# Swaps in a nanobody against a MarR family regulator

An aspartate near the end of one helix stood out at this site, its acidic side chain set among leucine, alanine and methionine neighbours. It belonged to the target, a MarR family transcriptional regulator from Pseudomonadota, and the binder was a nanobody. All structures and binding outcomes described here came from computation, and none was measured.

Target sequence: MLRVVARRYDEQLAQAGLKGTQYSLLSHLVVSSPVQPSLLAADMGLDASTLTRNLAVLADQGWVQMVPGDDGRSRRVLITDAGRAKRAEGLPYWKAAQQSLNQRLGEPDVAALHALLDRGFARLADDTPALAE

Starting nanobody: QVKLEESGGGLVQAGRSLRLSCAASEHLSGLALVGWFRQAPGKERESVAVIRSRVSVISYADSVKGRFTISRDNAKKTLYLQMNSLKPEDTAVYYCAARGFEIFAPFSWGQGTQVTVSS

Predicted complex (target, then binder):
């Protein structure tokens, strides 16, 4: 299932020189940069080694860079201007991939799947401490 | 896709407080990331305060630490931002945003609420 979905994003985003995961990381970093790698991994549901490998590829392309954190021990991921431009180049292809999935699955089934997944993730994360009001 | 609507913005004198609310169409506990972002005139949108559900971490921008507090009420499907000791530099359009758990999930954004802090 996940490989079929990822392939459809990869097929469209290849037209911008991106893989689906690369677009998703850059899109998140446009919003959240600068961010610690461990927090970025948690946000994206990736393990640390997978994130590290993906970030190395993005850095080699000049789309992200690692900068020192304030404490001198942590590092933060910072999206570059080139990374922002690459994400913008990928946006129409991401939309095309999303529209293709919506058309093939039907919007009601896509909505139902997301609702089930969000409920499932919330239930699996129910040992997370409640946050203050 | 979650729908978000901000309220509580307005004109306020420096040093005073304001509380923003964000009504969500889904329970906030089902979202991996929920938060407040802002965009001042001529500047890029920046993160203000974020709740990360997977790791139970709240992150604040350095410029608001000690003055702003993010909170949520899952039963009411509402996210809050308590803004104390407001400064003219806090003047911006404030947006509520959220992201689901899926790796390809996009951010959902509210329409924004204007906060103007006068000296």
């Amino acid at each position: 299932m996940l490989r079929v979905v990822a392939r459809r994003y990869d097929e469209q985003l290849a037209q911008a020189g991106l893989k689906g995961t690369q677009y998703s990381l850059l899109s998140h970093l446009v919003v959240s940069s600068p961010v610690q790698p461990s927090l970025l991994a948690a946000d994206m549901g990736l393990d640390a080694s997978t994130l590290t490998r993906n970030l190395a590829v993005l850095a080699d392309q000049g789309w992200v860079q690692m900068v020192p954190g304030d404490d001198g021990r942590s590092r933060r991921v910072l999206i570059t201007d080139a990374g922002r431009a690459k994400r913008a180049e990928g946006l129409p292809y991401w939309k095309a991939a999303q529209q293709s999935l919506n058309q093939r699955l039907g919007e009601p089934d896509v909505a139902a799947l997301h609702a089930l997944l969000d409920r499932g993730f919330a239930r699996l994360a129910d040992d997370t401490p409640a946050l203050a009001e | 896709q979650v729908k978000l609507e901000e309220s509580g913005g307005g004109l306020v004198q420096a040093g005073r407080s304001l509380r923003l609310s964000c009504a969500a169409s889904e329970h906030l506990s089902g979202l991996a990331l929920v938060g407040w972002f802002r965009q001042a005139p001529g500047k890029e949108r920046e993160s203000v305060a974020v709740i990360r559900s997977r790791v139970s971490v709240i992150s604040y921008a350095d410029s608001v630490k000690g003055r702003f507090t993010i909170s949520r009420d899952n039963a009411k499907k509402t996210l809050y931002l308590q803004m104390n000791s407001l400064k003219p530099e806090d003047t911006a359009v404030y947006y509520c945003a959220a992201r689901g758990f899926e790796i390809f999930a996009p951010f959902s954004w509210g329409q924004g609420t204007q906060v103007t802090v006068s000296s």

Residues are numbered sequentially along each chain, without an antibody numbering scheme. The aspartate was target D43, which began in a salt bridge with binder R52 of CDR2. CDR3 stretched across the target from H28 and V31 to Y9, W94 and F121, while binder framework residues F37 and W109 also rested against target V31. Every swap was made in the binder, and each design was compared with the best so far, called the working design.

## 1. G30H+R52H

With G30H+R52H, binding to the target was predicted to improve over the starting nanobody. In CDR1, G30 had only grazed target D118 and A122, whereas H30 lay against R119. In CDR2, H52 stayed beside target L39 and replaced the salt bridge to D43 with a hydrogen bond, and binder V57 also came to rest on L39. Either histidine could have supplied the gain, and both were carried forward.

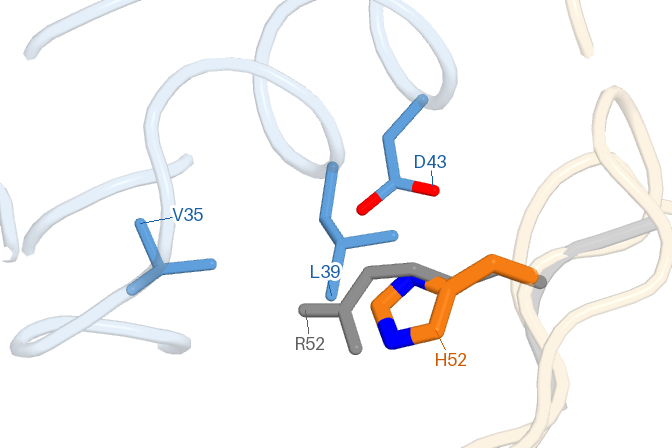
R52H beside target V35, L39 and D43, with the old side chain in gray, the new one in orange and target residues in blue. Here and below, any dashes link polar atoms that lie close in one sampled model; the text counts only contacts that most of the models share.

## 2. I51P

The I51P variant was assessed against the working design, and its predicted binding was far worse. I51, in CDR2, had made no lasting contact with the target, yet with proline the complex could not be modelled reliably. Proline restricts the backbone and lacks an amide hydrogen, so it may have distorted the strand supporting binder H52. I51 stayed.

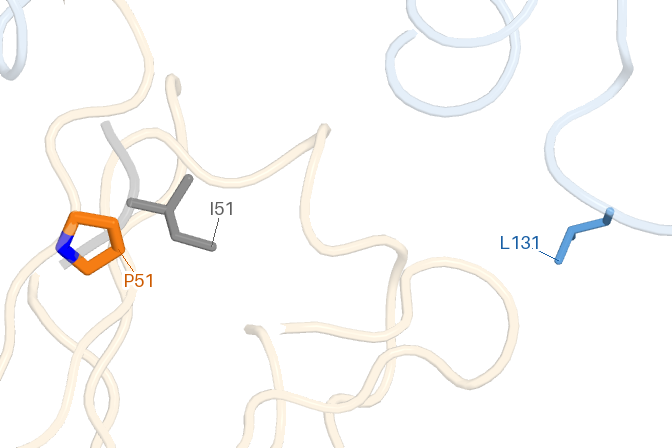
I51P, shown with target L131.

## 3. H30N

Here H30N lowered predicted binding. Asparagine touched target R119 just as histidine had, and binder I51 and R72 even gained contacts with target L131, so the contacts did not explain the decline. The histidine ring may have offered the arginine a broader surface than a small amide could. H30 was retained.

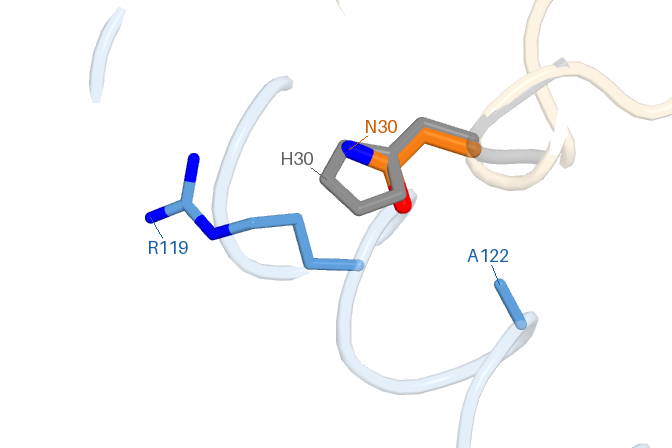
H30N near target R119 and A122.

## 4. A32I

Carrying A32I, the binder formed a modelled interaction far weaker than that of the working design. A32, in CDR1, had just brushed target D43, and isoleucine pressed against it. Meanwhile binder R99 lost both its contact with target H28 and its hydrogen bond to the D43 backbone. A branched, nonpolar side chain probably crowded this polar spot, and the swap was dropped.

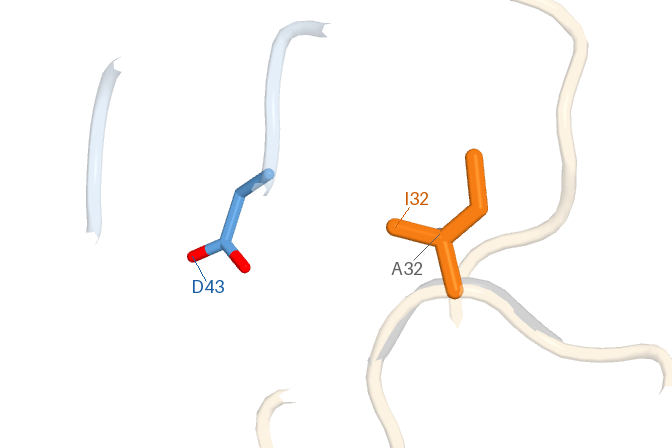
A32I next to target D43.

## 5. F104T+F107Y

The F104T+F107Y variant, set against the working design, was predicted to be a weaker binder. In CDR3, F104 had covered target V5, A6, Y9 and G20, of which threonine reached only Y9. Y107 preserved the contacts of F107 with target H28 and V31. Lost hydrophobic coverage at 104 was the likelier cause, though the added hydroxyl at 107 was not tested alone. Both phenylalanines stayed.

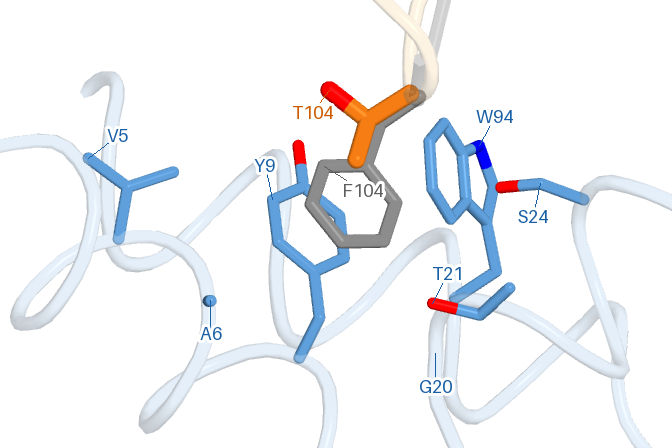
F104T among target V5, A6, Y9, G20 and W94.

## 6. A32P+H52Q

With A32P+H52Q in place, the expected binding was severely compromised. A32 had sat at the edge of target D43, while H52 had hydrogen-bonded to it and leaned on L39. The variant had no dependable placement on the target, leaving no new contacts to compare. Proline may have bent CDR1, or glutamine may have been a poor substitute for the ring. Neither swap was kept.

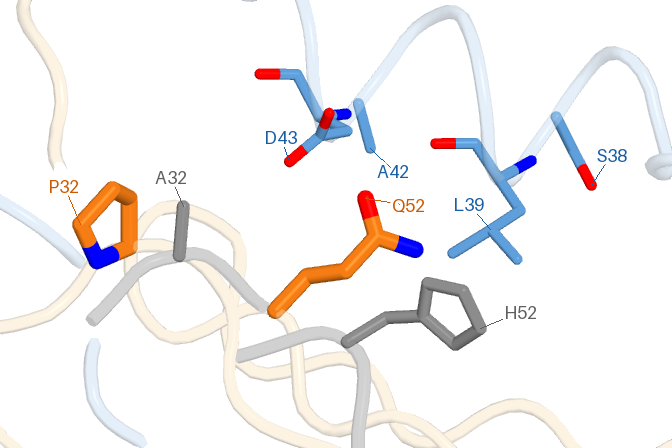
H52Q and A32P with target S38, L39, A42 and D43.

## 7. G100V+F107M

G100V+F107M was evaluated next, and its computed binding was much worse than the working design's. In CDR3, G100 had hardly reached target D118, and valine put a nonpolar group against that acid. M107 held no stable contact where F107 had rested on target H28 and V31. Lost aromatic packing and the loss of glycine's backbone freedom were both plausible costs. The pair was discarded.

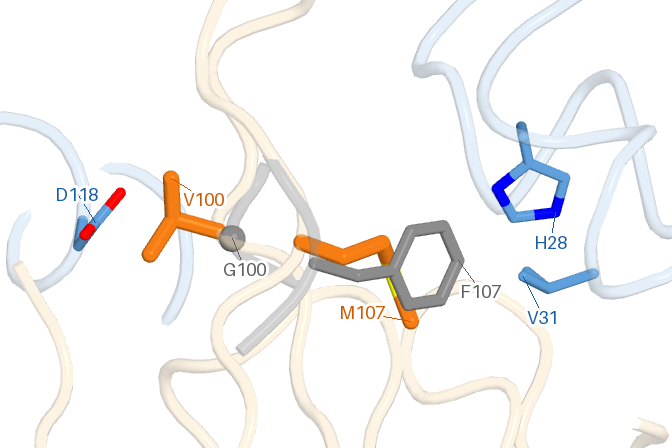
F107M and G100V with target H28, V31 and D118.

## 8. F101R

F101R raised predicted binding. Like the phenylalanine before it, this CDR3 arginine lay against target F121 and made a backbone hydrogen bond to D118. It also reached A122 and formed a salt bridge with D127. Elsewhere, binder R54 gained contacts with the D43 backbone and D127, and I51 met target L131. A long side chain with a positive tip appeared to suit this partly hydrophobic, partly acidic surface. R101 joined the working design.

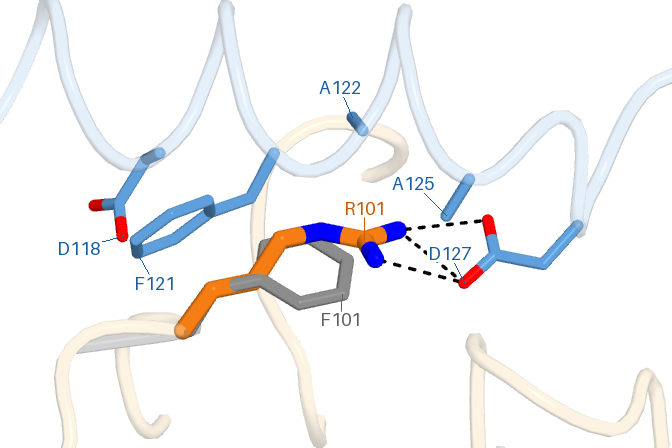
F101R with target D118, F121, A122, A125 and D127.

## 9. H52L

Bearing H52L, the binder was predicted to interact far more weakly than the working design. H52 had touched target L39 and D43 and hydrogen-bonded to the latter, but leucine gave no trustworthy model of the complex. It could in principle pack against L39, yet its side chain cannot form a hydrogen bond. This suggested that D43 needed a polar partner here, and H52 remained.

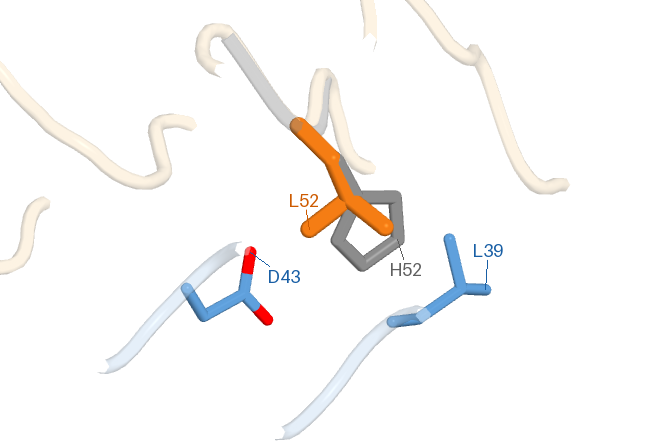
H52L laid onto the earlier design's pose, beside target L39 and D43.

## 10. V57A

Compared with the working design, V57A was a roughly equivalent binder in the predictions. Shortening this CDR2 side chain left only a faint contact with target L39. Binder I51 also left target L131, and R54 lost its contact with G45 and its hydrogen bond to the D43 backbone. These contacts seemed to contribute little. With nothing gained, V57 stayed.

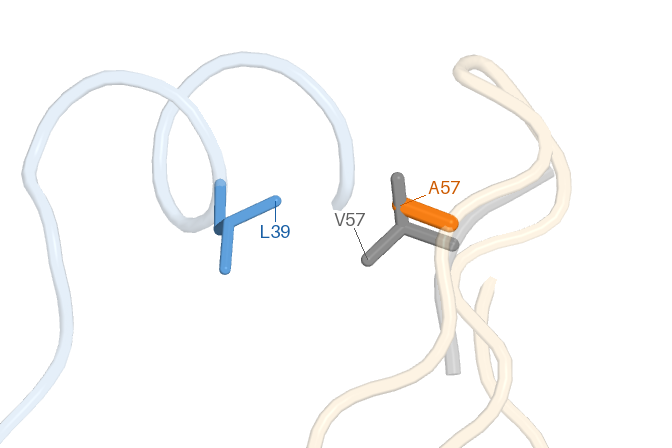
V57A beside target L39.

## 11. S56G

With S56G, binding was expected to be essentially untouched. S56, in CDR2, had skimmed target T128, and glycine formed a backbone-to-backbone hydrogen bond with it. At the same time, binder I51 and R54 lost their respective contacts with target L131 and D127. The changes may have cancelled out, or this end of the target may have mattered little. S56 was kept.

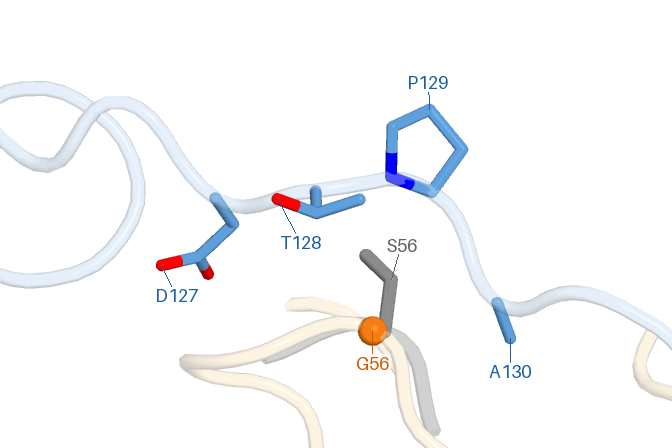
S56G near target D127, T128, P129 and A130.

## 12. E102T

When E102T was weighed against the working design, its predicted binding was better. E102, in CDR3, had by then only glancing contacts with target D118 and F121, whereas threonine settled against L117. Removing a negative charge near D118 and offering the leucine a methyl group could both have helped. The gain came although binder I51 left target L131 and R54 lost hydrogen bonds to the A42 and D43 backbones. T102 was carried forward.

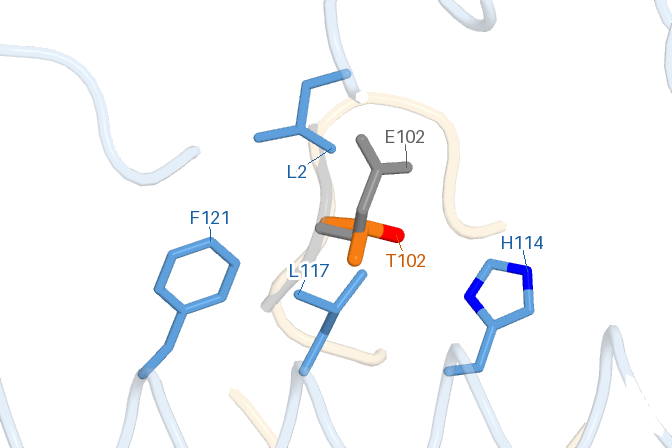
E102T with target L2, H114, L117 and F121.

## 13. R101G

Here R101G reduced computed binding. Glycine kept the backbone hydrogen bond to target D118 but gave up the arginine's packing against D118, F121 and A122. Binder F104 lost a backbone hydrogen bond to target W94, and new contacts, including binder R54 with target F121, did not compensate. The side chain at 101 evidently added something beyond its backbone, so R101 stayed.

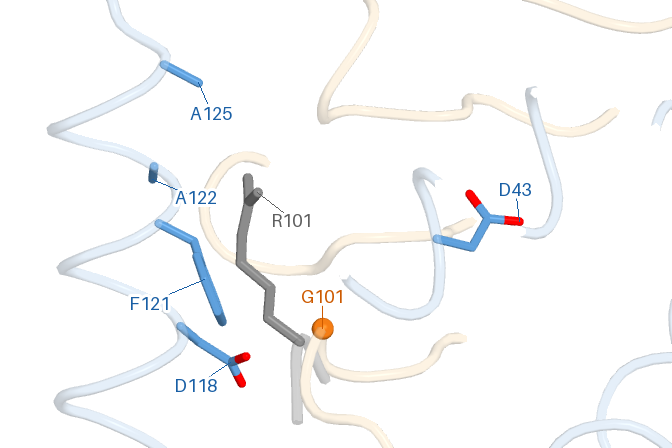
R101G with target D118, F121, A122 and A125.

## 14. R101F

With R101F restoring the starting residue, the modelled interaction was far weaker than that of the working design. Phenylalanine touched the same target residues, D118, F121 and A122, and kept the backbone hydrogen bond. However, binder H30 left target D118, R99 left M44, and F104 lost its hydrogen bond to W94. Since both glycine and phenylalanine fell short, arginine's charge probably mattered, and a rigid ring may also have disturbed neighbouring contacts. R101 was retained.

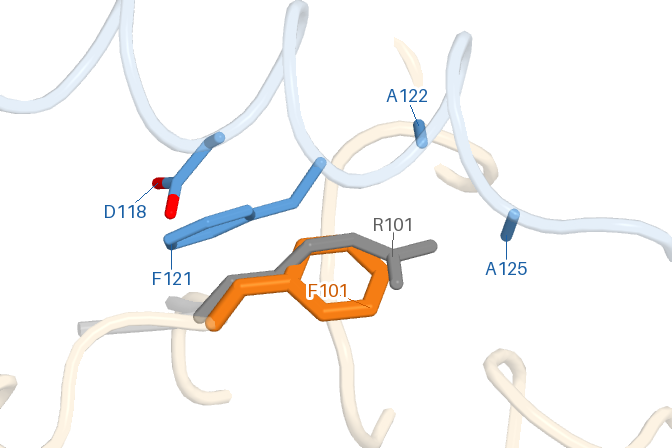
R101F against target D118, F121, A122 and A125.

## 15. S29D

The S29D variant, set beside the working design, was a weaker predicted binder. Serine and aspartate at this CDR1 position both only grazed target A122, so direct contacts did not account for the result. Binder R54 and T102 gained contacts, while F104 lost its hydrogen bond to target W94. Extra negative charge near the target's acidic residues may have been unfavorable. S29 stayed.

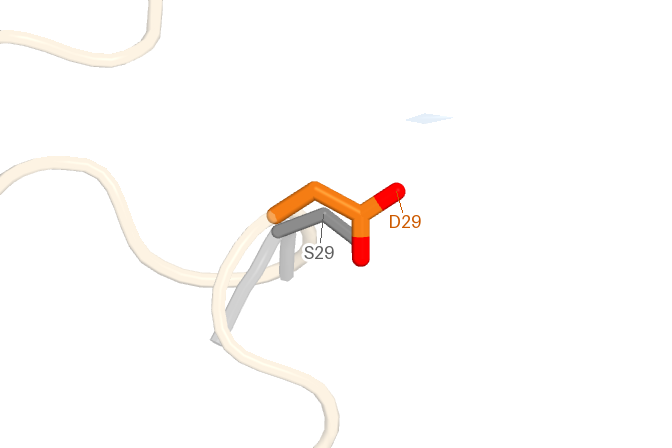
S29D, with no target residue close enough to be drawn.

## 16. F104A+F107V

F104A+F107V was expected to impair binding badly. A104 kept only target Y9, losing A6, G20 and the hydrogen bond to W94. V107 touched target S27 and V31 but no longer H28. The whole binder shifted: its L33 moved from target D43 to H28, V31 and S32, its V55 left A42, and its R99 released the D43 backbone. The two rings together seemed to hold the binder in position, and both were kept.

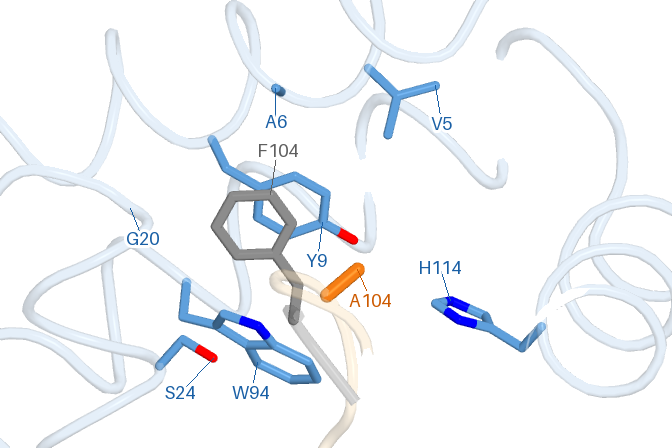
F104A among target V5, A6, Y9, G20 and W94.

## 17. L33Y+R99H

Judged against the working design, L33Y+R99H had worse predicted binding. Y33, in CDR1, lay against target D43 as leucine had. In CDR3, H99 hydrogen-bonded to target H28 and touched D43, but lacked the arginine's contact with M44 and its hydrogen bond to the D43 backbone. Binder F104 lost its bond to target W94, and gains at binder E26 and R54 did not make up the difference. Histidine's shorter reach was a possible cause, but the swaps were not separated, and neither was adopted.

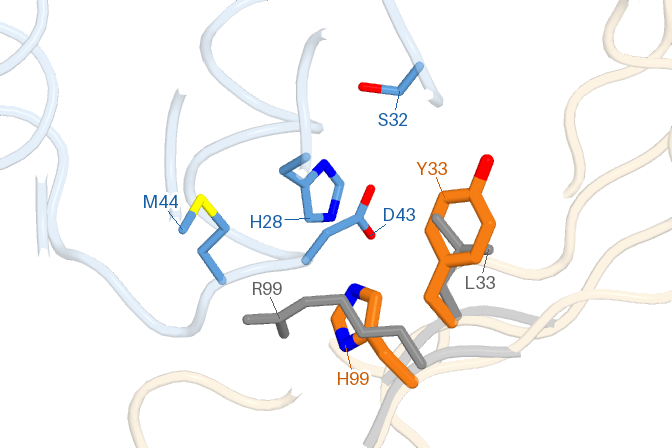
R99H and L33Y with target H28, S32, D43 and M44.

## What this target wants from a binder

The best design overall was design 12, carrying G30H+R52H+F101R+E102T. It was predicted to bind far better than the starting nanobody, and its interface was modelled with confidence.

Final nanobody: QVKLEESGGGLVQAGRSLRLSCAASEHLSHLALVGWFRQAPGKERESVAVIHSRVSVISYADSVKGRFTISRDNAKKTLYLQMNSLKPEDTAVYYCAARGRTIFAPFSWGQGTQVTVSS

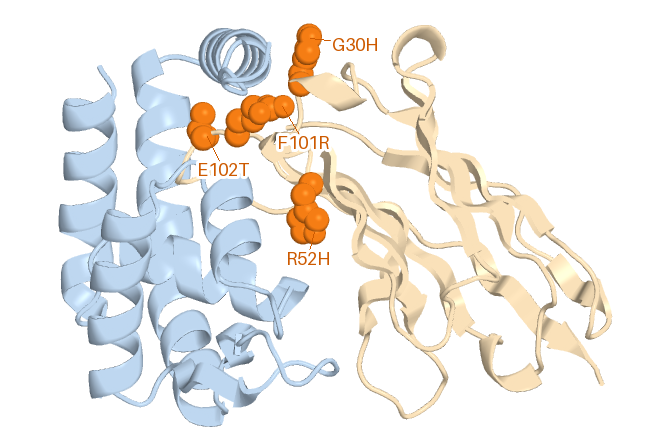
The final complex, with the target in pale blue, the binder in pale orange and side chains that differ from the start as orange spheres.

Around target D43, the predictions favored a hydrogen-bonding histidine at binder position 52 and a small alanine at 32, with R99 reaching the D43 backbone. Along the target helix from L117 to A122, they favored histidine over asparagine at binder position 30, a long, positive arginine at 101 and a small, uncharged threonine at 102. They also favored keeping binder F104 over target A6, Y9 and G20, and F107 against H28 and V31, although these two, like R99, were changed only in paired swaps. Binder positions 56 and 57 tolerated smaller residues, and contacts with target L131 were a poor guide to the outcome.

The predictions argued against proline at binder position 51, added bulk at 32, leucine at 52, acidic residues at 29 or 102, and shrinking the two CDR3 phenylalanines at 104 and 107. Overall, they favored aromatic cover for the target's hydrophobic patches and polar or positive partners for its aspartates.